Student: The target is a Bacillota protein containing a dinitrogenase iron-molybdenum cofactor biosynthesis domain: MKIALSIDSNTTSGVISASFSRAPYFMIYDTETKKTDFIDNTKNADQPGAGPRVIAMLKETKIDTAIAESCGENVVMTLNNEGVVFFHAMKISAMEALALFMNNQLHLLSDIHKGHQTPGTYKV

The starting binder is a nanobody, numbered sequentially along its chain: QVQLVESGGGLVQAGGSLRLSCAASGSTIRNYALGWYRQAPGKQREVVATSLNPDNTLYADSVKGRFTISRDNDKNTVDLQMNNLKPEDTADYYCRAFKVTDSGGLISYWGQGTQVTVSS

Modelled complex:
């Protein structure tokens, strides 16, 4: 299983980014090899069309799962059609988010989007 | 409710080793995410290691290759082996068990901490 996390810094301590497509980095964790890899998205993150470019990039990685705080509906739908499942994580470190995911604790991103959310109600 | 108790802290010379132990009671740790954290004087608490499962672990860059987290669901323990200790490893060390609620909130249980002092 290969898991992509959208994060704010290029380390395992990087915090889950507020935006999936405009996150400066992605961490790719392979549960079979136990390897971590990082993808620099900084050149893409501030340009128009970030969503389509992230989709193309992540398709090449062959991920099964994505962990995000939020993600645009079109990006989620497109990657779902490629077999990618999205899970929700609060703004915590990649290390913590993966620990929650591997212990079956994270909710589907779609389930979180059912309820209305306002800034400040999801502070940890 | 999970109660966590850390042990194994103390004074050690630079280059030395120390093993911290975290014993859980009140509930099994089997269904929790687990981590070791530290807080140096005047600094924010930081995660140093997480146990994804018994065979998968992640580390902060500052401790990678020197620290090893190990989880034992049957003994209800999570340990931290600390090797090649440096003065900058001096901190209070905390064990944490955490999970996400049905509503998406985070529940955390923390130990009281164990002090590690690394002398030069």
């Amino acid at each position: 299983m290969k898991i992509a996390l959208s994060i704010d810094s290029n380390t395992t301590s990087g915090v889950i980014s507020a935006s999936f497509s405009r996150a400066p980095y992605f961490m790719i964790y392979d549960t079979e090899t136990k390897k971590t890899d990082f993808i620099d998205n900084t050149k893409n993150a501030d340009q128009p069309g970030a969503g389509p470019r992230v989709i193309a990039m992540l398709k090449e990685t062959k991920i099964d799962t994505a962990i995000a705080e939020s993600c645009g509906e079109n990006v989620v739908m497109t990657l779902n059609n490629e077999g990618v499942v999205f899970f929700h994580a609060m703004k915590i470190s990649a290390m913590e988010a993966l620990a929650l995911f591997m212990n079956n604790q994270l909710h589907l991103l779609s389930d979180i989007h059912k309820g209305h959310q306002t800034p400040g109600t999801y502070k940890v | 409710q999970v109660q966590l108790v850390e042990s194994g802290g103390g004074l050690v010379q630079a280059g030395g080793s120390l093993r911290l132990s975290c014993a859980a009671s009140g509930s099994t740790i089997r269904n929790y995410a687990l981590g070791w954290y530290r807080q140096a004087p005047g600094k924010q608490r930081e995660v140093v290691a997480t146990s994804l499962n018994p065979d998968n672990t992640l580390y902060a860059d500052s401790v990678k290759g020197r620290f090893t987290i190990s989880r034992d669901n049957d003994k209800n323990t999570v340990d931290l082996q600390m090797n090649n200790l440096k003065p900058e490893d001096t901190a209070d060390y905390y064990c944490r068990a955490f999970k996400v609620t049905d509503s998406g909130g985070l529940i955390s249980y923390w130990g009281q901490g164990t002090q590690v002092t690394v002398s030069s």

How does it sit?

Tutor: It lies across the target helix running from Met95 to Asn103. CDR2 reaches the target's strand residues Tyr29 and Lys34, while CDR1 and CDR3 meet its loop around Gln105. From the framework, binder Val47 rests against target Met95, and Tyr37 hydrogen-bonds to target Glu96. All structures and outcomes here are computed and await experimental confirmation.

Student: What does Asn56Val do in CDR2?

Tutor: Predicted affinity is much lower. Asn56 hydrogen-bonds to target Tyr29 and leans against Lys34, and valine's side chain cannot form hydrogen bonds. The variant has no reliable pose, so the starting design remains the current lead.

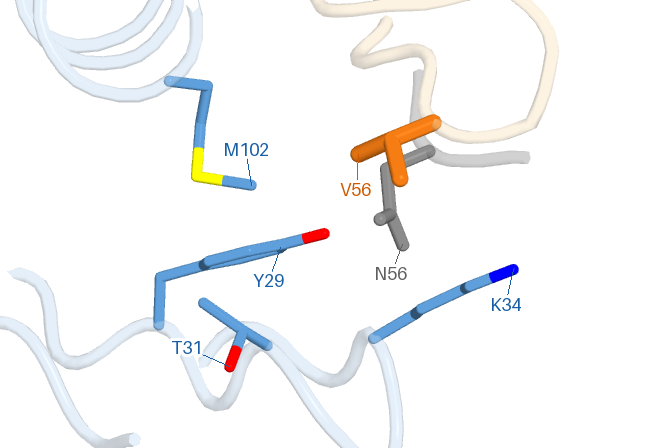
Asn56Val near target Tyr29 and Lys34, with the old side chain gray, the new one orange and target residues blue. These views use one predicted model apiece and draw its polar contacts as dashes; the discussion ignores those that don't recur across predictions.

Student: And Asn53Ser, in the same loop?

Tutor: Predicted affinity is higher, making this the current lead. Asn53 only grazes target Met102, and the smaller serine has no consistent target contact, so the contacts don't explain the gain.

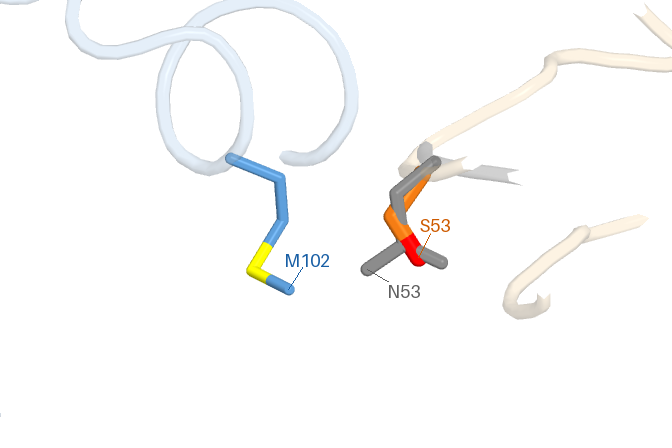
Asn53Ser beside target Met102.

Student: What about Asn56Val with Ser53 in place?

Tutor: It gives much lower predicted affinity. Valine still meets target Lys34, but the Tyr29 hydrogen bond is gone, suggesting that nonpolar contact cannot replace it. Binder Thr50 also loses touch with target Glu96, and binder Leu106 with target Leu100.

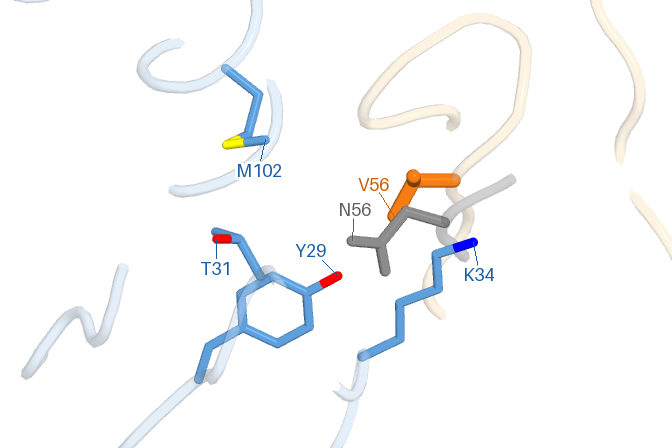
Asn56Val near target Tyr29, Lys34 and Met102.

Student: How does Tyr32Phe + Lys99Asp fare?

Tutor: Far lower in predicted affinity, with no dependable pose. In the current lead, CDR1's Tyr32 brushes target Asn103 and CDR3's Lys99 lies against target Gln105. One substitution removes a hydroxyl, the other shortens a side chain and reverses its charge; either could be responsible.

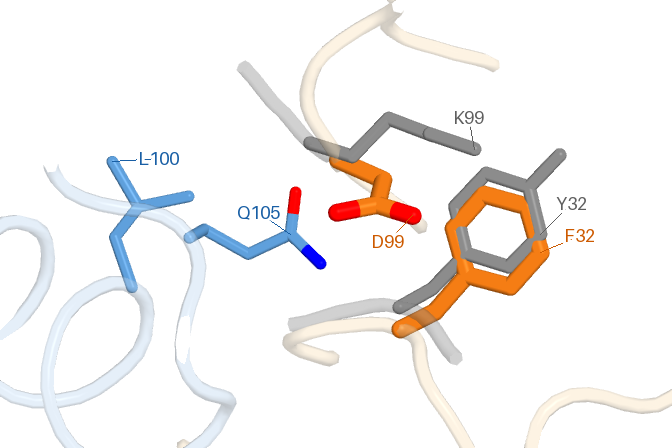
Tyr32Phe + Lys99Asp laid onto the earlier design's pose, with target Leu100 and Gln105.

Student: And Asn56Val + Lys99Arg?

Tutor: Predicted affinity is again much lower. Valine merely skims target Tyr29 and Lys34, and arginine skims Leu100 and Gln105. Contacts along the helix slip too, including binder Ala33's with target Leu100. Valine is the likely cause, since it does comparable damage alone.

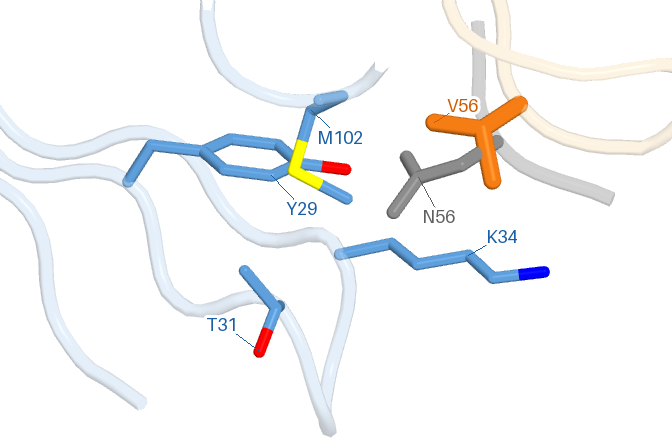
Asn56Val with target Tyr29 and Lys34.

Student: What happens with Thr50His + Asp102Tyr?

Tutor: The pair has far lower predicted affinity and no trustworthy pose. CDR2's Thr50 hydrogen-bonds to the backbone of target Met95 and nestles against Glu96 and Ala99, whereas CDR3's Asp102 hardly reaches target His107. Histidine may crowd the helix, but neither substitution is tested alone.

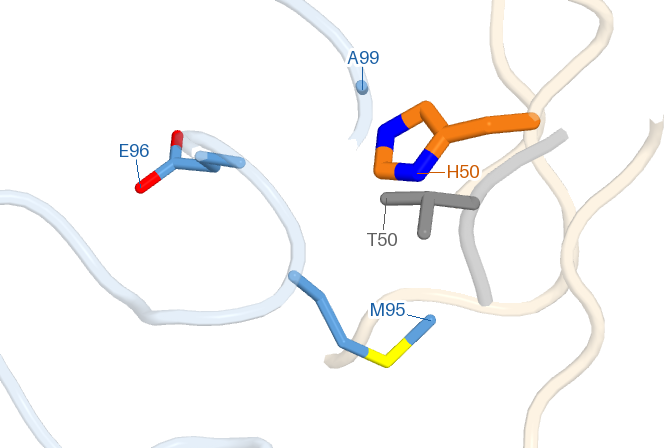
Thr50His beside target Met95, Glu96 and Ala99.

Student: What about Ala33Arg in CDR1?

Tutor: Much lower predicted affinity, and the pose becomes uncertain. Alanine's methyl group fits against target Ala99 and Leu100. That close, nonpolar patch probably cannot accommodate a long, charged side chain.

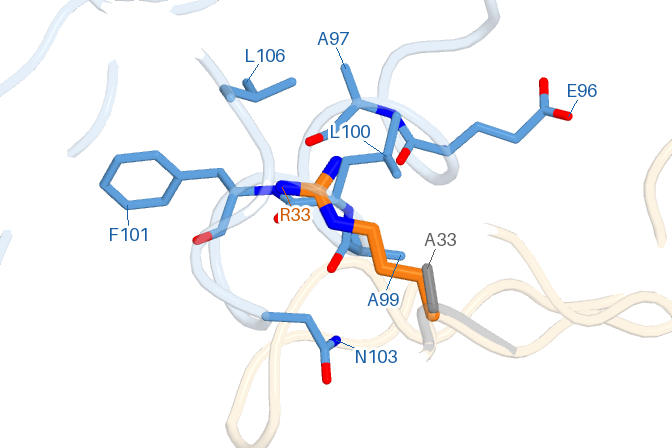
Ala33Arg laid onto the earlier design's pose, near target Glu96, Ala99 and Leu100.

Student: And Lys99Arg + Asp102Ser?

Tutor: Predicted affinity is about the same, so the current lead stays. Arginine, long and positive like lysine, keeps the contact with target Gln105. Position 102 gains a backbone hydrogen bond to target His107, while binder Thr50 parts from target Glu96 and binder Leu106 from target Leu100.

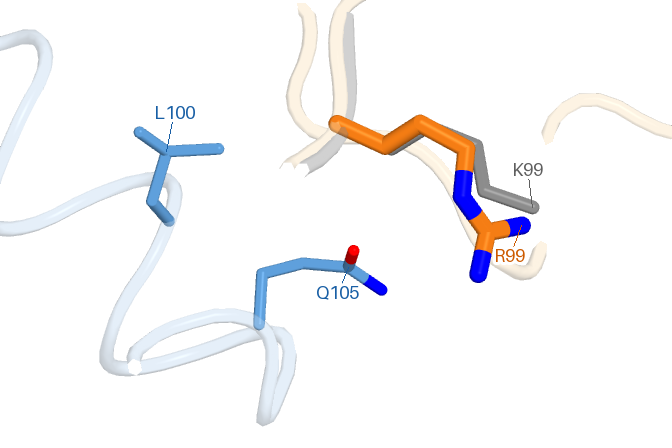
Lys99Arg beside target Leu100 and Gln105.

Student: Further along CDR3, what does Gly104Tyr + Leu106Pro do?

Tutor: It leaves predicted affinity far lower. Where glycine just brushes target Met90 and His107, tyrosine reaches Ile112. Proline keeps leucine's contact with target Met90 but not Leu100, and binder Thr50 loses its hydrogen bond to target Met95. Removing glycine and adding proline both restrict the backbone, so either might distort the loop.

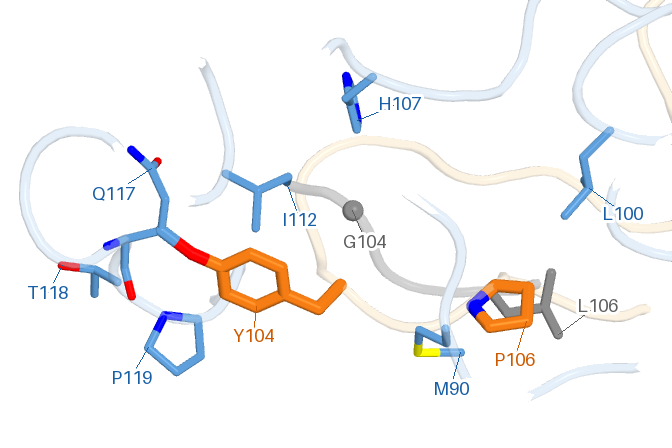
Gly104Tyr + Leu106Pro with target Met90, Leu100, His107 and Ile112.

Student: How about Pro54Val + Thr101Ser?

Tutor: This design has higher predicted affinity and becomes the current lead. Neither residue at CDR2 position 54 holds a lasting target contact, and CDR3's Ser101 keeps threonine's backbone hydrogen bond to target His107. The Thr50 contact with target Glu96 and the binder Leu106 contact with target Leu100 both lapse, so they appear dispensable. Replacing proline may relax CDR2, but the contacts explain nothing of the gain and neither substitution is isolated.

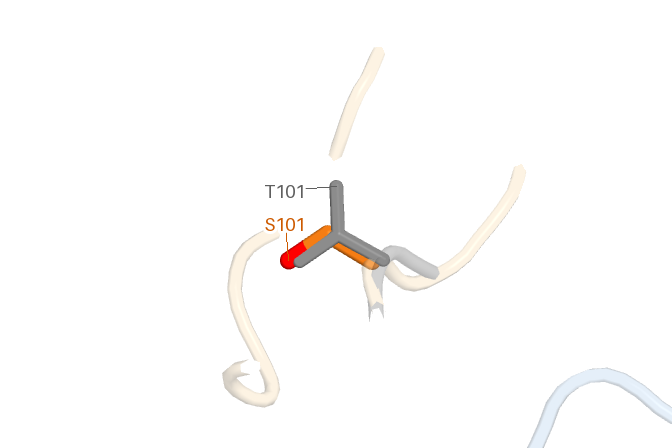
Thr101Ser, with no target residue close enough to be drawn.

Student: Does Lys99Arg + Asp102Ser change anything on this background?

Tutor: Predicted affinity is essentially unchanged, and the pair is not kept. Arginine meets target Gln105 as lysine does, and serine, like aspartate, only grazes target His107.

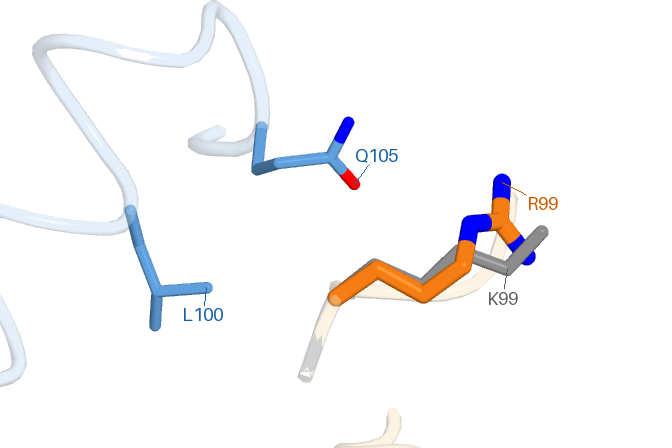
Lys99Arg near target Leu100 and Gln105.

Student: And Asn56Val + Asp102Ser?

Tutor: Predicted affinity ends up much lower, without a credible pose. Ser102 is tolerated alongside Arg99, so suspicion falls on losing Asn56's hydrogen bond to target Tyr29.

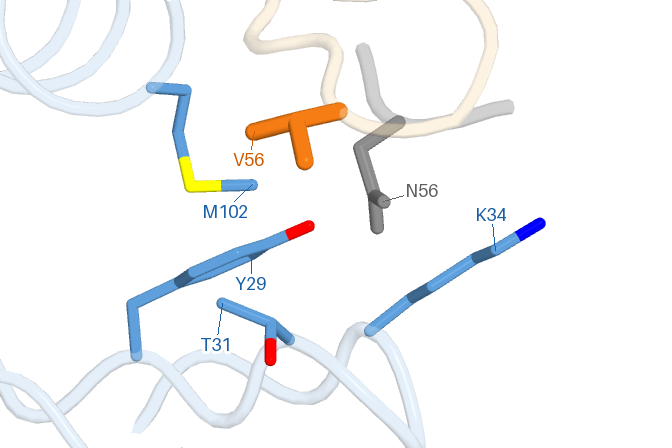
Asn56Val laid onto the earlier design's pose, with target Tyr29 and Lys34.

Student: What about Asn56Val alone on the current lead?

Tutor: Its predicted affinity is far lower too. Valine leaves target Tyr29 and Lys34 for the nonpolar Met102, and framework Arg71 loses its hydrogen bond to target Asn103. Asparagine's amide seems to hold CDR2 in position.

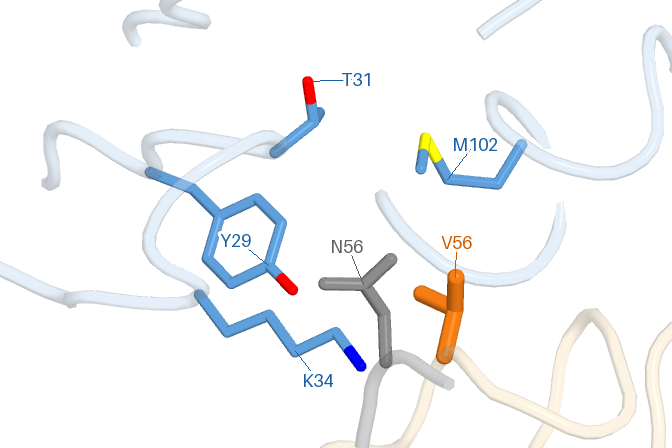
Asn56Val among target Tyr29, Lys34 and Met102.

Student: What does Asp55Gln do next door?

Tutor: It yields much lower predicted affinity. The backbone hydrogen bond to target Lys34 survives, but binder Asn56, Arg71 and Ser101 lose theirs to target Tyr29, Asn103 and His107, respectively. Aspartate's short, negative side chain may shape the turn or complement the nearby lysine in a way neutral glutamine cannot.

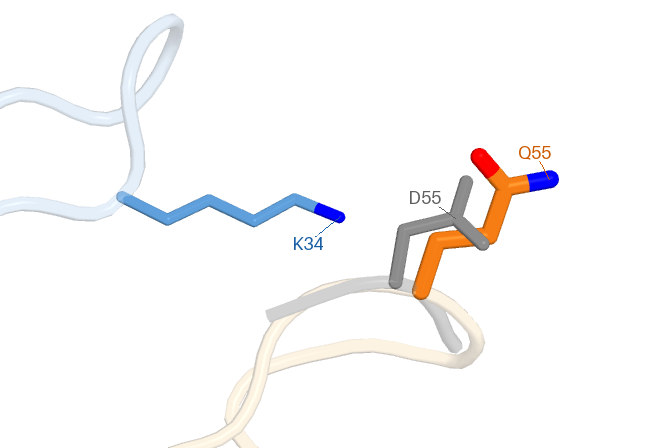
Asp55Gln beside target Lys34.

Student: And Lys99Arg by itself?

Tutor: Predicted affinity stays about level, and the current lead stands. Both side chains lie against target Gln105, which appears to accept either.

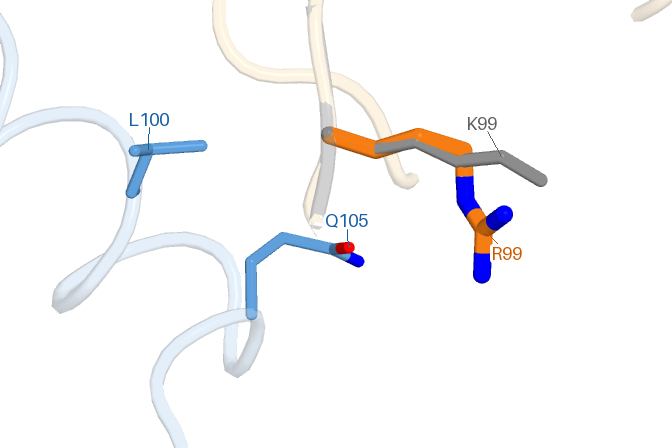
Lys99Arg with target Leu100 and Gln105.

Student: What about Thr57Gly + Lys99Arg?

Tutor: Predicted affinity is higher, and this becomes the current lead. CDR2 position 57 has no persistent target contact before or after, and arginine stays against target Gln105. However, target Asn103 switches hydrogen-bond partners, from binder Leu52 and Arg71 to the backbone of Arg30 and Tyr32. Binder Thr50 regains target Glu96, and Asp55 loses its bond to target Lys34. Since Lys99Arg alone is neutral, glycine probably drives the gain, perhaps by letting the loops resettle, though it may need the arginine.

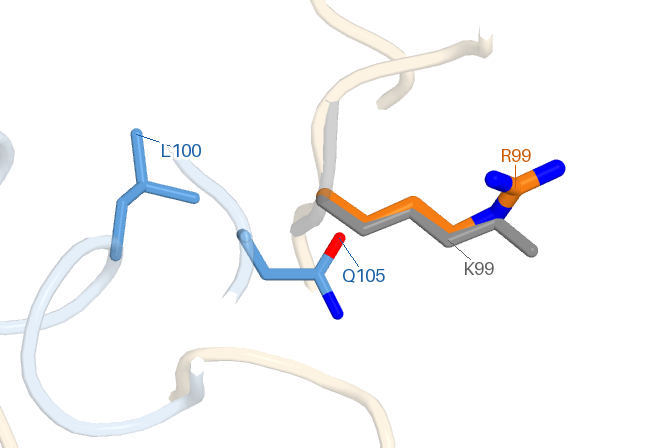
Lys99Arg close to target Leu100 and Gln105.

Student: And Asn31Glu in CDR1?

Tutor: There is little change in predicted affinity, so Asn31 stays. Both residues hydrogen-bond to target Gln105 through the backbone, which may be why the side chain matters little.

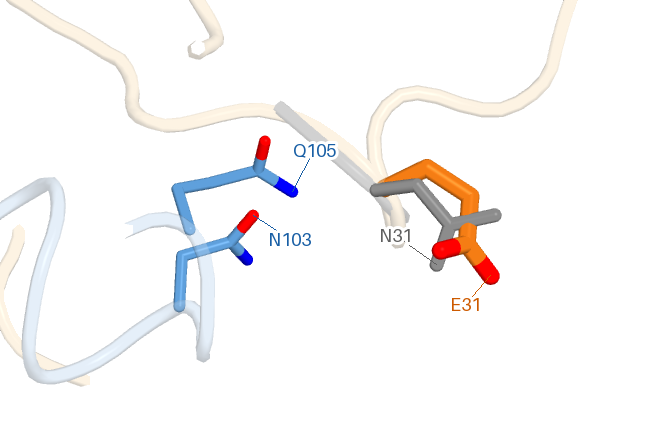
Asn31Glu near target Asn103 and Gln105.

Student: Which design comes out best overall?

Tutor: The one carrying Asn53Ser + Pro54Val + Thr57Gly + Lys99Arg + Thr101Ser. It has a confidently modelled interface and much higher predicted affinity than the start: QVQLVESGGGLVQAGGSLRLSCAASGSTIRNYALGWYRQAPGKQREVVATSLSVDNGLYADSVKGRFTISRDNDKNTVDLQMNNLKPEDTADYYCRAFRVSDSGGLISYWGQGTQVTVSS

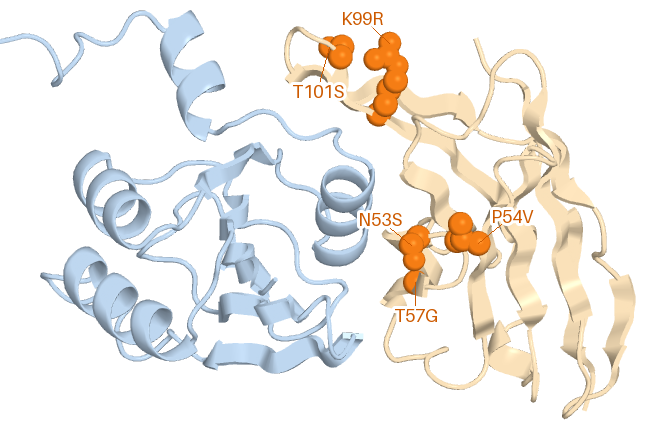
The whole final complex, with the target pale blue, the binder pale orange and side chains that differ from the start as orange spheres.

Student: So what does this target want from a binder?

Tutor: The predictions favor nonpolar cover for its helix: a small Ala33 against target Ala99 and Leu100, with binder Val47, Leu52, Leu58, Phe98 and Val100 around it. Target Glu96 takes a salt bridge from binder Arg96 and a hydrogen bond from Tyr37, while compact, polar Thr50 bonds to the backbone of target Met95. Binder Asn56, bonding to target Tyr29, is the best-supported side-chain preference, with aspartate favored at 55. Target Asn103, Gln105 and His107 are held largely by backbone hydrogen bonds, and binder position 99 accepts lysine or arginine.

The predicted gains come with changes at CDR2 positions 53, 54 and 57, which hardly touch the target, though only Ser53 is shown to help alone. Avoid valine at 56, glutamine at 55 and arginine at 33, and be wary of Tyr32Phe + Lys99Asp, Thr50His + Asp102Tyr and Gly104Tyr + Leu106Pro, each judged only as a pair.